# Nanobody variants against a substrate of the Dot/Icm secretion system

Our target was a bacterial substrate of the Dot/Icm secretion system.

Target sequence: MTYIEYFKLQAKNLFKDYKTKTPYLDEVINDYLYEYQPQYFDIEQIILSYDIDEDNFSLMKAQHIIALIVGFHKWADLLKASEFELELAKLLIDNYDKVYVEDWEMYIAGVERDNSISIDPQSKLEIFKQVFLGIES

Starting nanobody, numbered sequentially along the chain: QLQLVESGGGLVQAGGSMRLSCAASGSVSFIWTGWHRQAPGKQRELVAAIITSQTMYDDSVKGRFTISRDNTKNTVYLQMNSLKVEDTAVYYCARTDLFDPDRDYWGQGTQVTVSS

Here is the predicted structure of the unmutated complex.
Amino acid sequence: MTYIEYFKLQAKNLFKDYKTKTPYLDEVINDYLYEYQPQYFDIEQIILSYDIDEDNFSLMKAQHIIALIVGFHKWADLLKASEFELELAKLLIDNYDKVYVEDWEMYIAGVERDNSISIDPQSKLEIFKQVFLGIES
Amino acid sequence: QLQLVESGGGLVQAGGSMRLSCAASGSVSFIWTGWHRQAPGKQRELVAAIITSQTMYDDSVKGRFTISRDNTKNTVYLQMNSLKVEDTAVYYCARTDLFDPDRDYWGQGTQVTVSS
Repeated sequence: MTYIEYFKLQAKNLFKDYKTKTPYLDEVINDYLYEYQPQYFDIEQIILSYDIDEDNFSLMKAQHIIALIVGFHKWADLLKASEFELELAKLLIDNYDKVYVEDWEMYIAGVERDNSISIDPQSKLEIFKQVFLGIES
Repeated sequence: QLQLVESGGGLVQAGGSMRLSCAASGSVSFIWTGWHRQAPGKQRELVAAIITSQTMYDDSVKGRFTISRDNTKNTVYLQMNSLKVEDTAVYYCARTDLFDPDRDYWGQGTQVTVSS
């Protein structure tokens, strides 16, 4: 499975989790809310974190959300990424519940800014593995 | 207590070579190591850096200076060839903690003087 095929699958799985959306009557507010039965992601947390419109969510929006979760601005940027960047993105999605992309972005951007340097994608991948996953390279 | 120890500085004639060393006294892992220099009356400037396998150089030293690392000694080297009077400065080794990137370590500096 290529990295791109992997991320397309993750977007489909996120969309499957969204499609488990079921309305229920909340007796306290006497109005309908939504509940989910997800298999792949914490869909409720993702909805809150990315301010998702629960009434207007598509596979294309699922692709966009997957790109955001792994540190791209949009899906098109993910499609153009190098193999090292895609491997890092896969590690982010595989560890979604333990490692947040914002923590990685703050760490690495801080290093680059404070030292006025630009770190290449291979070196970023090695640093991420050591610092965030505890894997010695 | 981690300490960085620079060595290898001194007096050298223009066109000569010199190797600086930066050794760490502890077992701390570093994200990167940089060599900086400060000439009298000038701001400190980054000369060379090494991050894992990536190396970077200021344009004024490209092709003349080489940064390298010996992982077995936790030591980073700066090989300086074809030295110029303009390279005269105090050279500082700086390293950033891998796990705490707000923590920088600096050496005390070593004087490099290039005479004509």

All the structures and effects that follow came from computation, and none was measured in an experiment.

## The CDR2 and CDR3 loops

We begin with threonine in place of Ser53, a CDR2 residue that only grazed the target's Ser123. Relative to the starting design, this change was predicted to be neutral for binding, and it was not kept. The threonine brushed the target's Gln122 and Ser123, while the binder's Thr52 settled against Ser123. An extra methyl group probably had little to offer at so loose a contact.

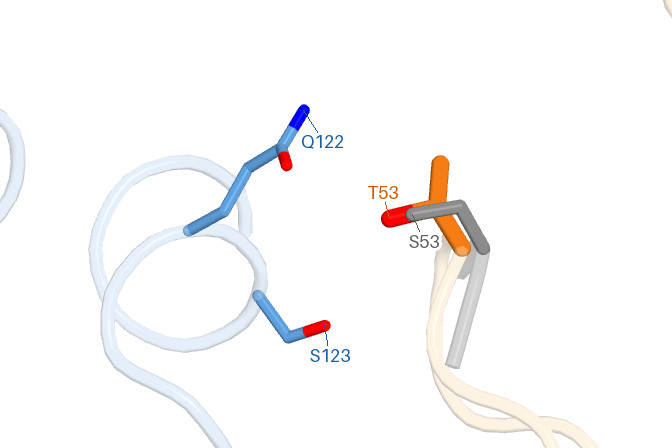
Threonine in place of Ser53 near the target's Gln122 and Ser123, with the old side chain gray, the new one orange and target residues blue. Dashes in these pictures mark polar contacts in a single prediction; the text goes by what most predictions agree on, which may be fewer bonds.

Next came glutamine in place of Ile51, which rested in CDR2 against the target's Ile117 and Ile119. When this change entered the starting design, predicted binding declined sharply, so isoleucine stayed. The mutant could not be placed reliably on the target. A plausible reason is that an amide pays to shed its water, and hydrocarbon neighbors offer no hydrogen bonds in return.

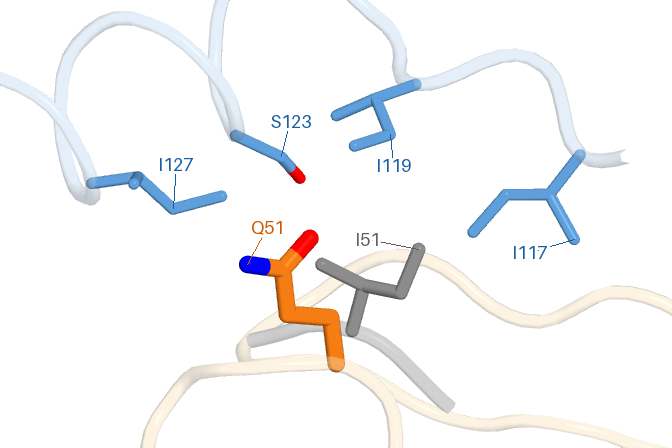
Glutamine in place of Ile51, laid onto the earlier design's pose, with the target's Ile117, Ile119, Ser123 and Ile127.

Over in CDR3, a mutant had arginine in place of Asp104, which made no lasting contact with the target. Against the starting design, its predicted binding was stronger, and it became the best design so far. Arg104 formed a hydrogen bond to the target's Asn115, and the binder's Thr52 gained packing against the target's Ile127. Arginine's reach probably helped, as may the removal of a negative charge in the vicinity of the target's Asp114.

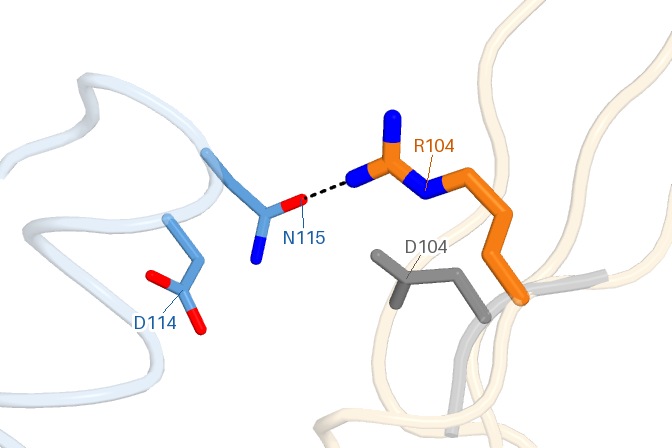
Arginine in place of Asp104, with the target's Asp114 and Asn115.

The same loop then received methionine in place of Phe99, whose ring lay against the target's Val131. Relative to the best design so far, this was expected to be neutral for binding, and phenylalanine remained. Methionine leaned on the same valine, which suggested that the contact did not require an aromatic ring.

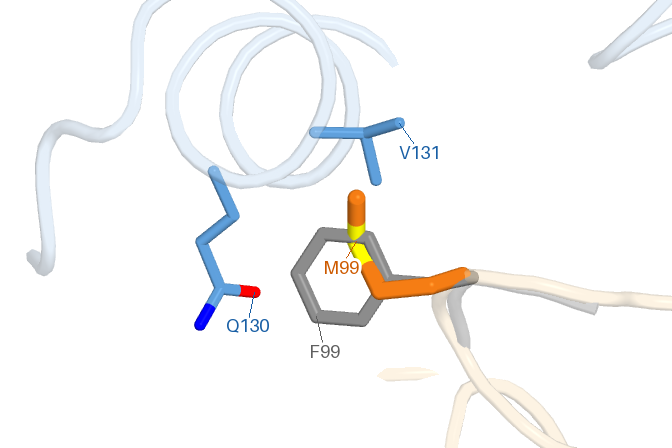
Methionine in place of Phe99, with the target's Gln130 and Val131.

Now consider histidine in place of Gln54. This CDR2 glutamine hydrogen-bonded to the backbone of Ser118 and Asp120 in a target loop, and lay against that loop's Ile119 and Asp120. When histidine was introduced into the best design so far, computed binding fell steeply, and the change was dropped. No dependable binding geometry emerged. Histidine can form hydrogen bonds too, but its rigid ring presumably could not meet the backbone as the flexible amide had.

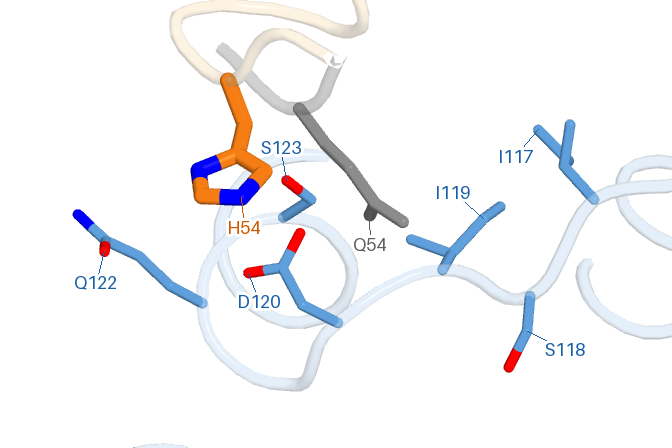
Histidine in place of Gln54, with the target's Ser118, Ile119 and Asp120.

## The target's helices and the loop between them

One mutant combined valine in place of Trp32 with histidine in place of Ile51. The CDR1 tryptophan had covered the target's Asn115, and the isoleucine had met the target's Ile117 and Ile119. Against the best design so far, the pair was predicted to bind far more weakly, and both changes were discarded. The model left the complex unresolved. Losing a broad ring or putting a polar group among isoleucines could each have done harm, and we cannot separate them here.

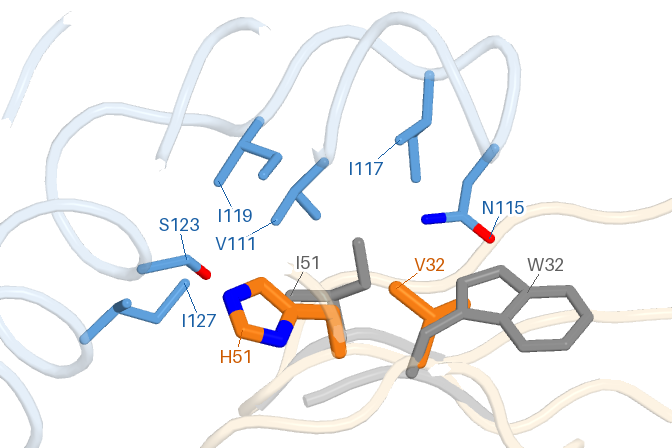
Valine in place of Trp32 and histidine in place of Ile51, laid onto the earlier design's pose, with the target's Asn115, Ile117 and Ile119.

Then came aspartate in place of Phe99, the binder's ring on the target's Val131. Relative to the best design so far, this was predicted to be detrimental to binding, and it was set aside. Asp99 held no persistent contact, although the binder's Ile51 reached the target's Ile127 and its Arg104 bonded to the backbone of the target's Asp114. A short, charged side chain apparently could not supply the packing that phenylalanine and methionine had.

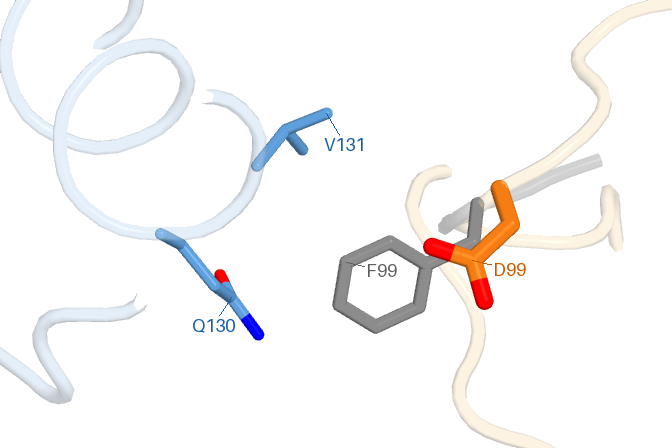
Aspartate in place of Phe99, with the target's Gln130 and Val131.

Another mutant carried valine in place of Ile31 and phenylalanine in place of Arg104. Ile31, in CDR1, had nestled among the target's Tyr107, Val111 and Ile127, while Arg104 had bonded to the target's Asn115. When both entered the best design so far, modelled binding declined severely, and the pair was rejected. There was no trustworthy structure to inspect. Phenylalanine could not have made arginine's hydrogen bond, and valine offered less bulk, so either might have contributed.

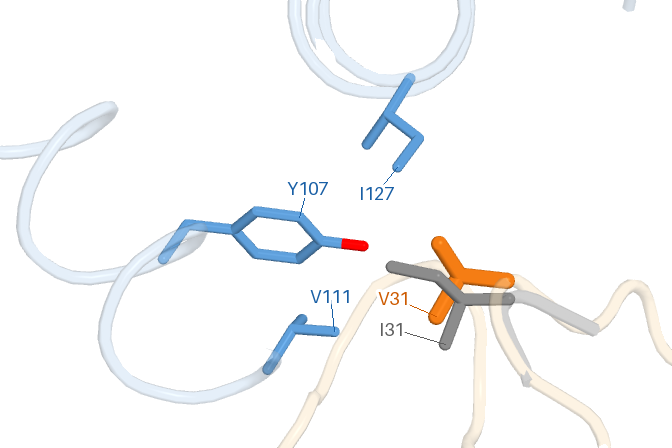
Valine in place of Ile31, with the target's Tyr107, Val111 and Ile127.

What about glutamine in place of Thr96, a CDR3 residue that just skimmed the target's Asn115? Compared with the best design so far, predicted binding was stronger, and the change was carried forward alongside Arg104. Gln96 hydrogen-bonded to the target's Asp114 and Asn115, so the longer side chain probably bridged a gap that threonine could not. The binder's Pro101 lost its contact with the target's Val111, but its Asp102 no longer sat close to the target's Asp114, which may have eased repulsion.

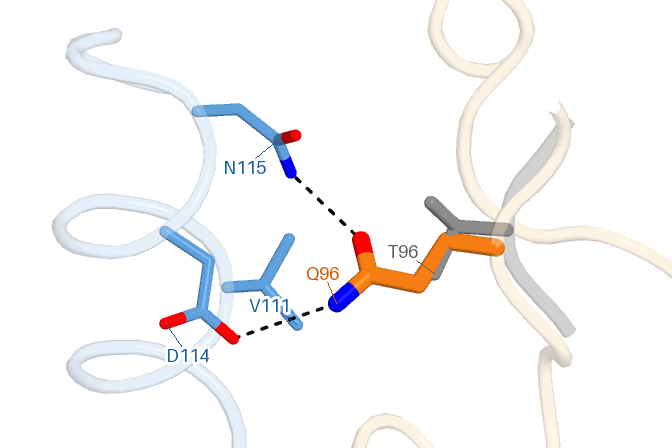
Glutamine in place of Thr96, with the target's Val111, Asp114 and Asn115.

## Around the target's Ser123

Here we had glycine in place of Thr52 together with arginine in place of Phe99. The threonine had hydrogen-bonded to the target's Ser123 and pressed against it and Ile127, and the phenylalanine had rested on the target's Val131. Relative to the best design so far, the pair was expected to be neutral for binding, and neither was adopted.

Gly52 hardly met the target, while Arg99 bonded to the backbone of the target's Val131. The backbone of the binder's Ile51 and Ser53 now bonded to the target's Ser123, and Ile51 reached the target's Ile127, but the binder's Ile31 lost the target's Tyr107. Gains and losses may simply have cancelled.

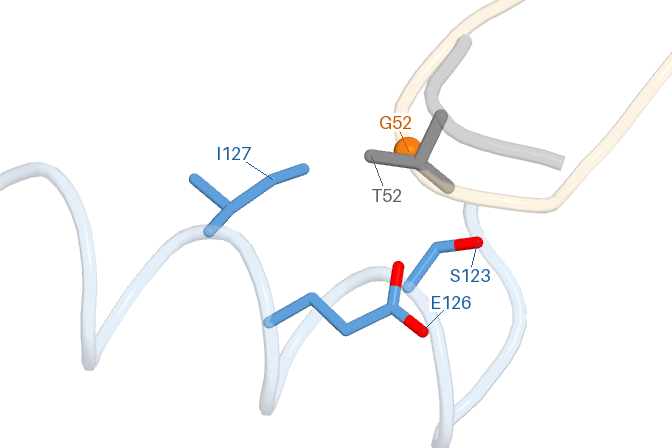
Glycine in place of Thr52, with the target's Ser123, Glu126 and Ile127.

The next mutant paired valine in place of Ile31 with alanine in place of Thr52. On the target, the isoleucine had touched Tyr107, Val111 and Ile127, and the threonine had engaged Ser123 and Ile127. When these changes were introduced into the best design so far, predicted binding improved, and both were kept.

Val31 retained the target's Val111 and Ile127 but lost Tyr107. Ala52 gave up threonine's hydrogen bond and fitted against the target's Ser123, Glu126 and Ile127. Beside it, the binder's Ser53 hydrogen-bonded to Glu126 and, through its backbone, to Ser123, while the binder's Ile51 gained Ile127. Perhaps a smaller residue at 52 let CDR2 settle closer to this helix, with alanine keeping packing that glycine lacked. Neither change was tested alone, however, so the credit belonged to the pair.

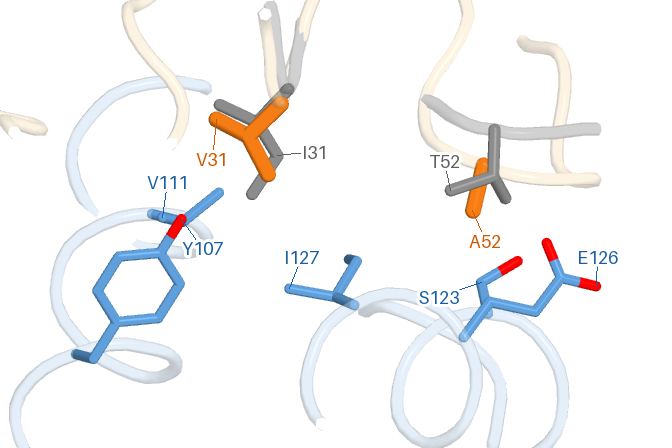
Alanine in place of Thr52 and valine in place of Ile31, with the target's Tyr107, Val111, Ser123, Glu126 and Ile127.

That design then received aspartate in place of Trp32 and threonine in place of Ser53. The tryptophan had lain over the target's Asn115, and the serine had bonded to the target's Ser123 and Glu126. Against the best design so far, computed binding was far weaker, and the mutant was abandoned.

The nanobody shifted on the target. Asp32 bonded to the target's Tyr107 and touched Val111, while Thr53 bonded to the target's Ser123 but not Glu126. The binder's Ile51 and Ala52 lost the target's Ile127, and its Leu46 and Ala49 moved against the target's Asn115. Losing the tryptophan seemed the likelier cause, since threonine alone had been neutral, but that comparison came before Ser53 had acquired its hydrogen bonds.

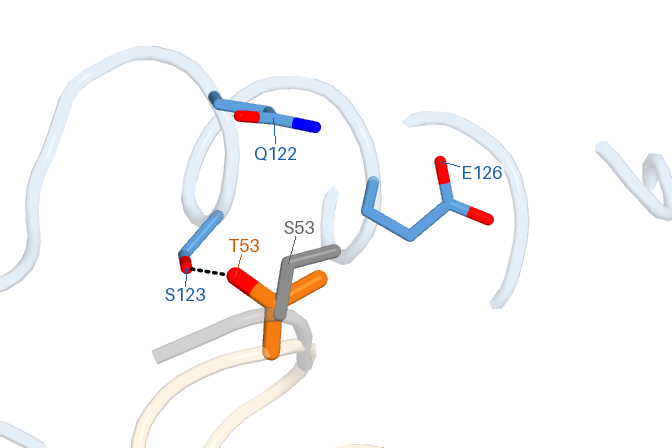
Threonine in place of Ser53, with the target's Gln122, Ser123 and Glu126.

Next door came glycine in place of Gln54, which still held the target loop from Ser118 to Asp120 and now also bonded through its own backbone to the target's Ser123. Relative to the best design so far, this was predicted to be highly detrimental to binding, so glutamine stayed. The model found no convincing arrangement of the partners. Glycine probably forfeited the amide's grip on the loop and may also have loosened CDR2.

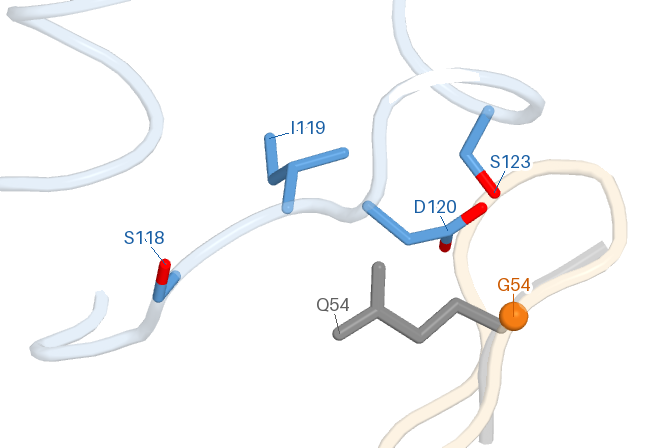
Glycine in place of Gln54, with the target's Ser118, Ile119, Asp120 and Ser123.

## The nonpolar contacts of CDR3 and CDR2

Back in CDR3, a mutant had tyrosine in place of Phe99, which still leaned on the target's Val131. When it entered the best design so far, predicted binding held steady, and phenylalanine was retained. Tyrosine made the same contact, and its hydroxyl apparently found no partner.

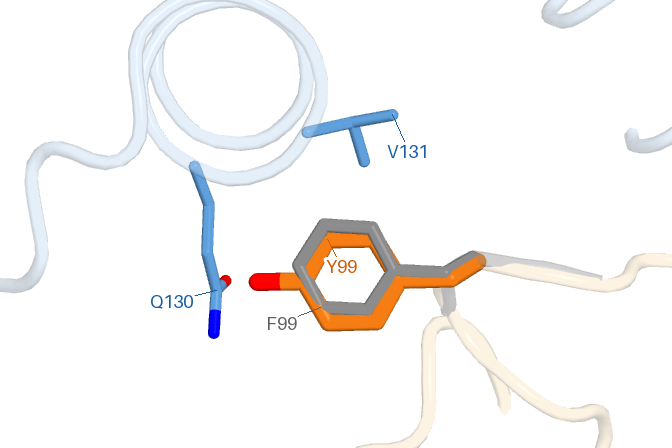
Tyrosine in place of Phe99, with the target's Gln130 and Val131.

One residue earlier came proline in place of Leu98. The leucine's backbone had hydrogen-bonded to the target's Tyr107, and its side chain had met the target's Val131. Against the best design so far, modelled binding was much weaker, and proline was not kept. The backbone bond survived, but the packing disappeared, and the binder's Asp102 again approached the like-charged Asp114 of the target. Those costs, perhaps with strain from proline's ring, seemed to outweigh new hydrogen bonds from the binder's Trp32 and Arg104 to the target's Asn115 and Asp114 backbone, respectively.

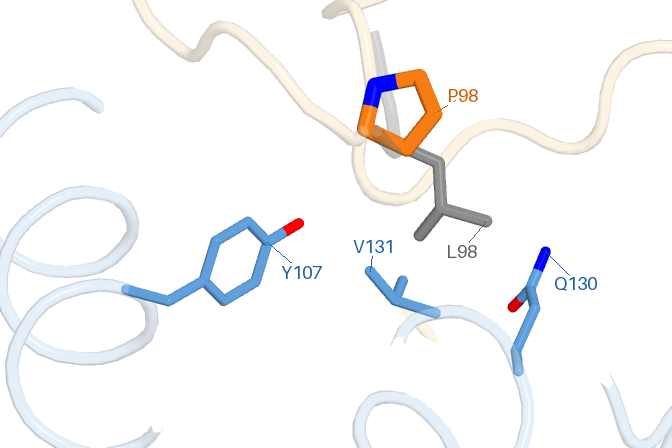
Proline in place of Leu98, with the target's Tyr107, Gln130 and Val131.

In CDR2 we then had tyrosine in place of Ile51, which by now sat among the target's Ile117, Ile119 and Ile127. Relative to the best design so far, this was expected to be very detrimental to binding, and it was discarded. The mutant's position on the target was uncertain. As with glutamine, a longer side chain with a polar tip probably fitted this greasy cluster poorly.

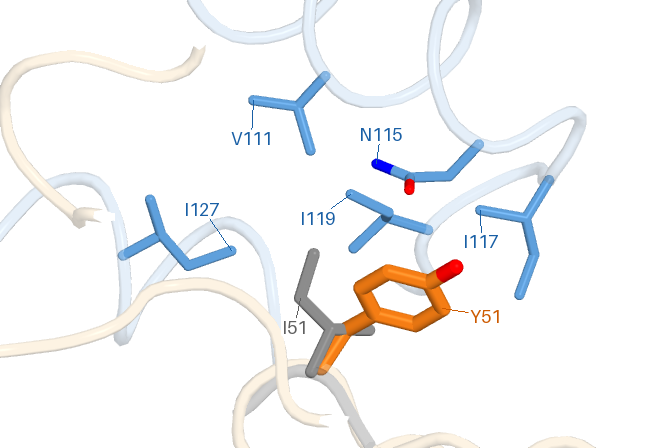
Tyrosine in place of Ile51, laid onto the earlier design's pose, with the target's Ile117, Ile119 and Ile127.

Now take isoleucine in place of Leu98, the CDR3 residue that bonded to the target's Tyr107 and touched its Val131. When this was introduced into the best design so far, computed binding held about level, and leucine stayed. Ile98 preserved those interactions and also reached the target's Gln130, suggesting that either branched hydrocarbon could serve.

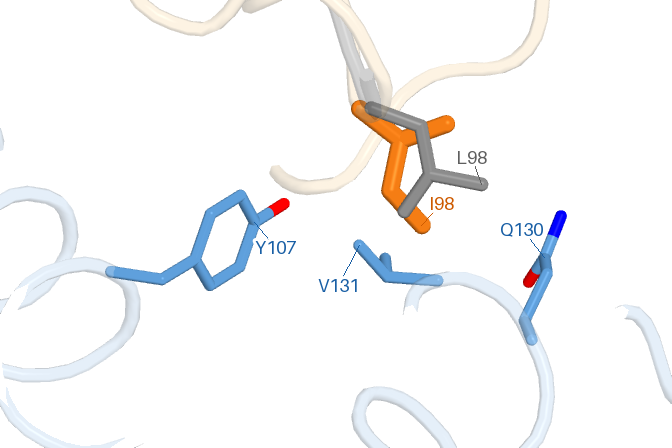
Isoleucine in place of Leu98, with the target's Tyr107, Gln130 and Val131.

## The interface as a whole

The best design overall carried valine in place of Ile31, alanine in place of Thr52, glutamine in place of Thr96 and arginine in place of Asp104. It was predicted to bind far better than the starting nanobody, with a confidently modelled interface.

Final sequence: QLQLVESGGGLVQAGGSMRLSCAASGSVSFVWTGWHRQAPGKQRELVAAIIASQTMYDDSVKGRFTISRDNTKNTVYLQMNSLKVEDTAVYYCARQDLFDPDRRYWGQGTQVTVSS

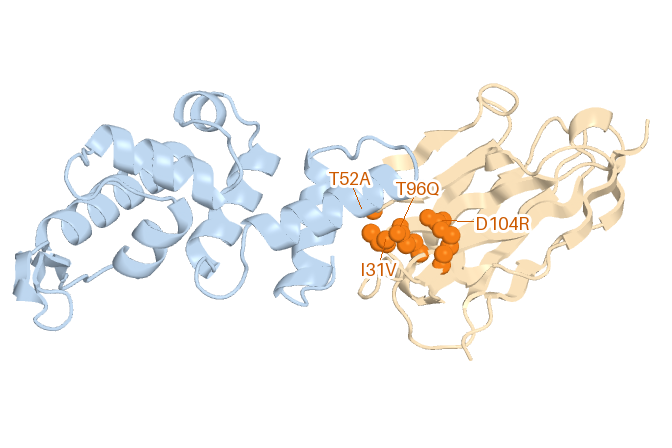
The whole final complex, with the target pale blue, the binder pale orange and the side chains that differ from the start as orange spheres.

So what did this target want from a binder? In CDR2, the predictions favored isoleucine at 51 against the target's Ile117, Ile119 and Ile127, and glutamine at 54 to bond with the target loop's backbone. They favored a small alanine at 52, tested together with valine at 31, in an arrangement where the binder's Ser53 bonded to the target's Ser123 and Glu126.

Around the target's Asp114 and Asn115, they favored long hydrogen-bond donors, namely glutamine at binder position 96 and arginine at 104, with the binder's Trp32 left in place. Against the target's Val131, they favored leucine or isoleucine at binder position 98, while 99 accepted phenylalanine, methionine or tyrosine alike.

On the binder, the predictions argued against polar or bulky aromatic residues at 51, histidine or glycine at 54, proline at 98 and aspartate at 99. Replacing Trp32 with a small residue or Arg104 with phenylalanine also looked risky, although that evidence came only from paired changes.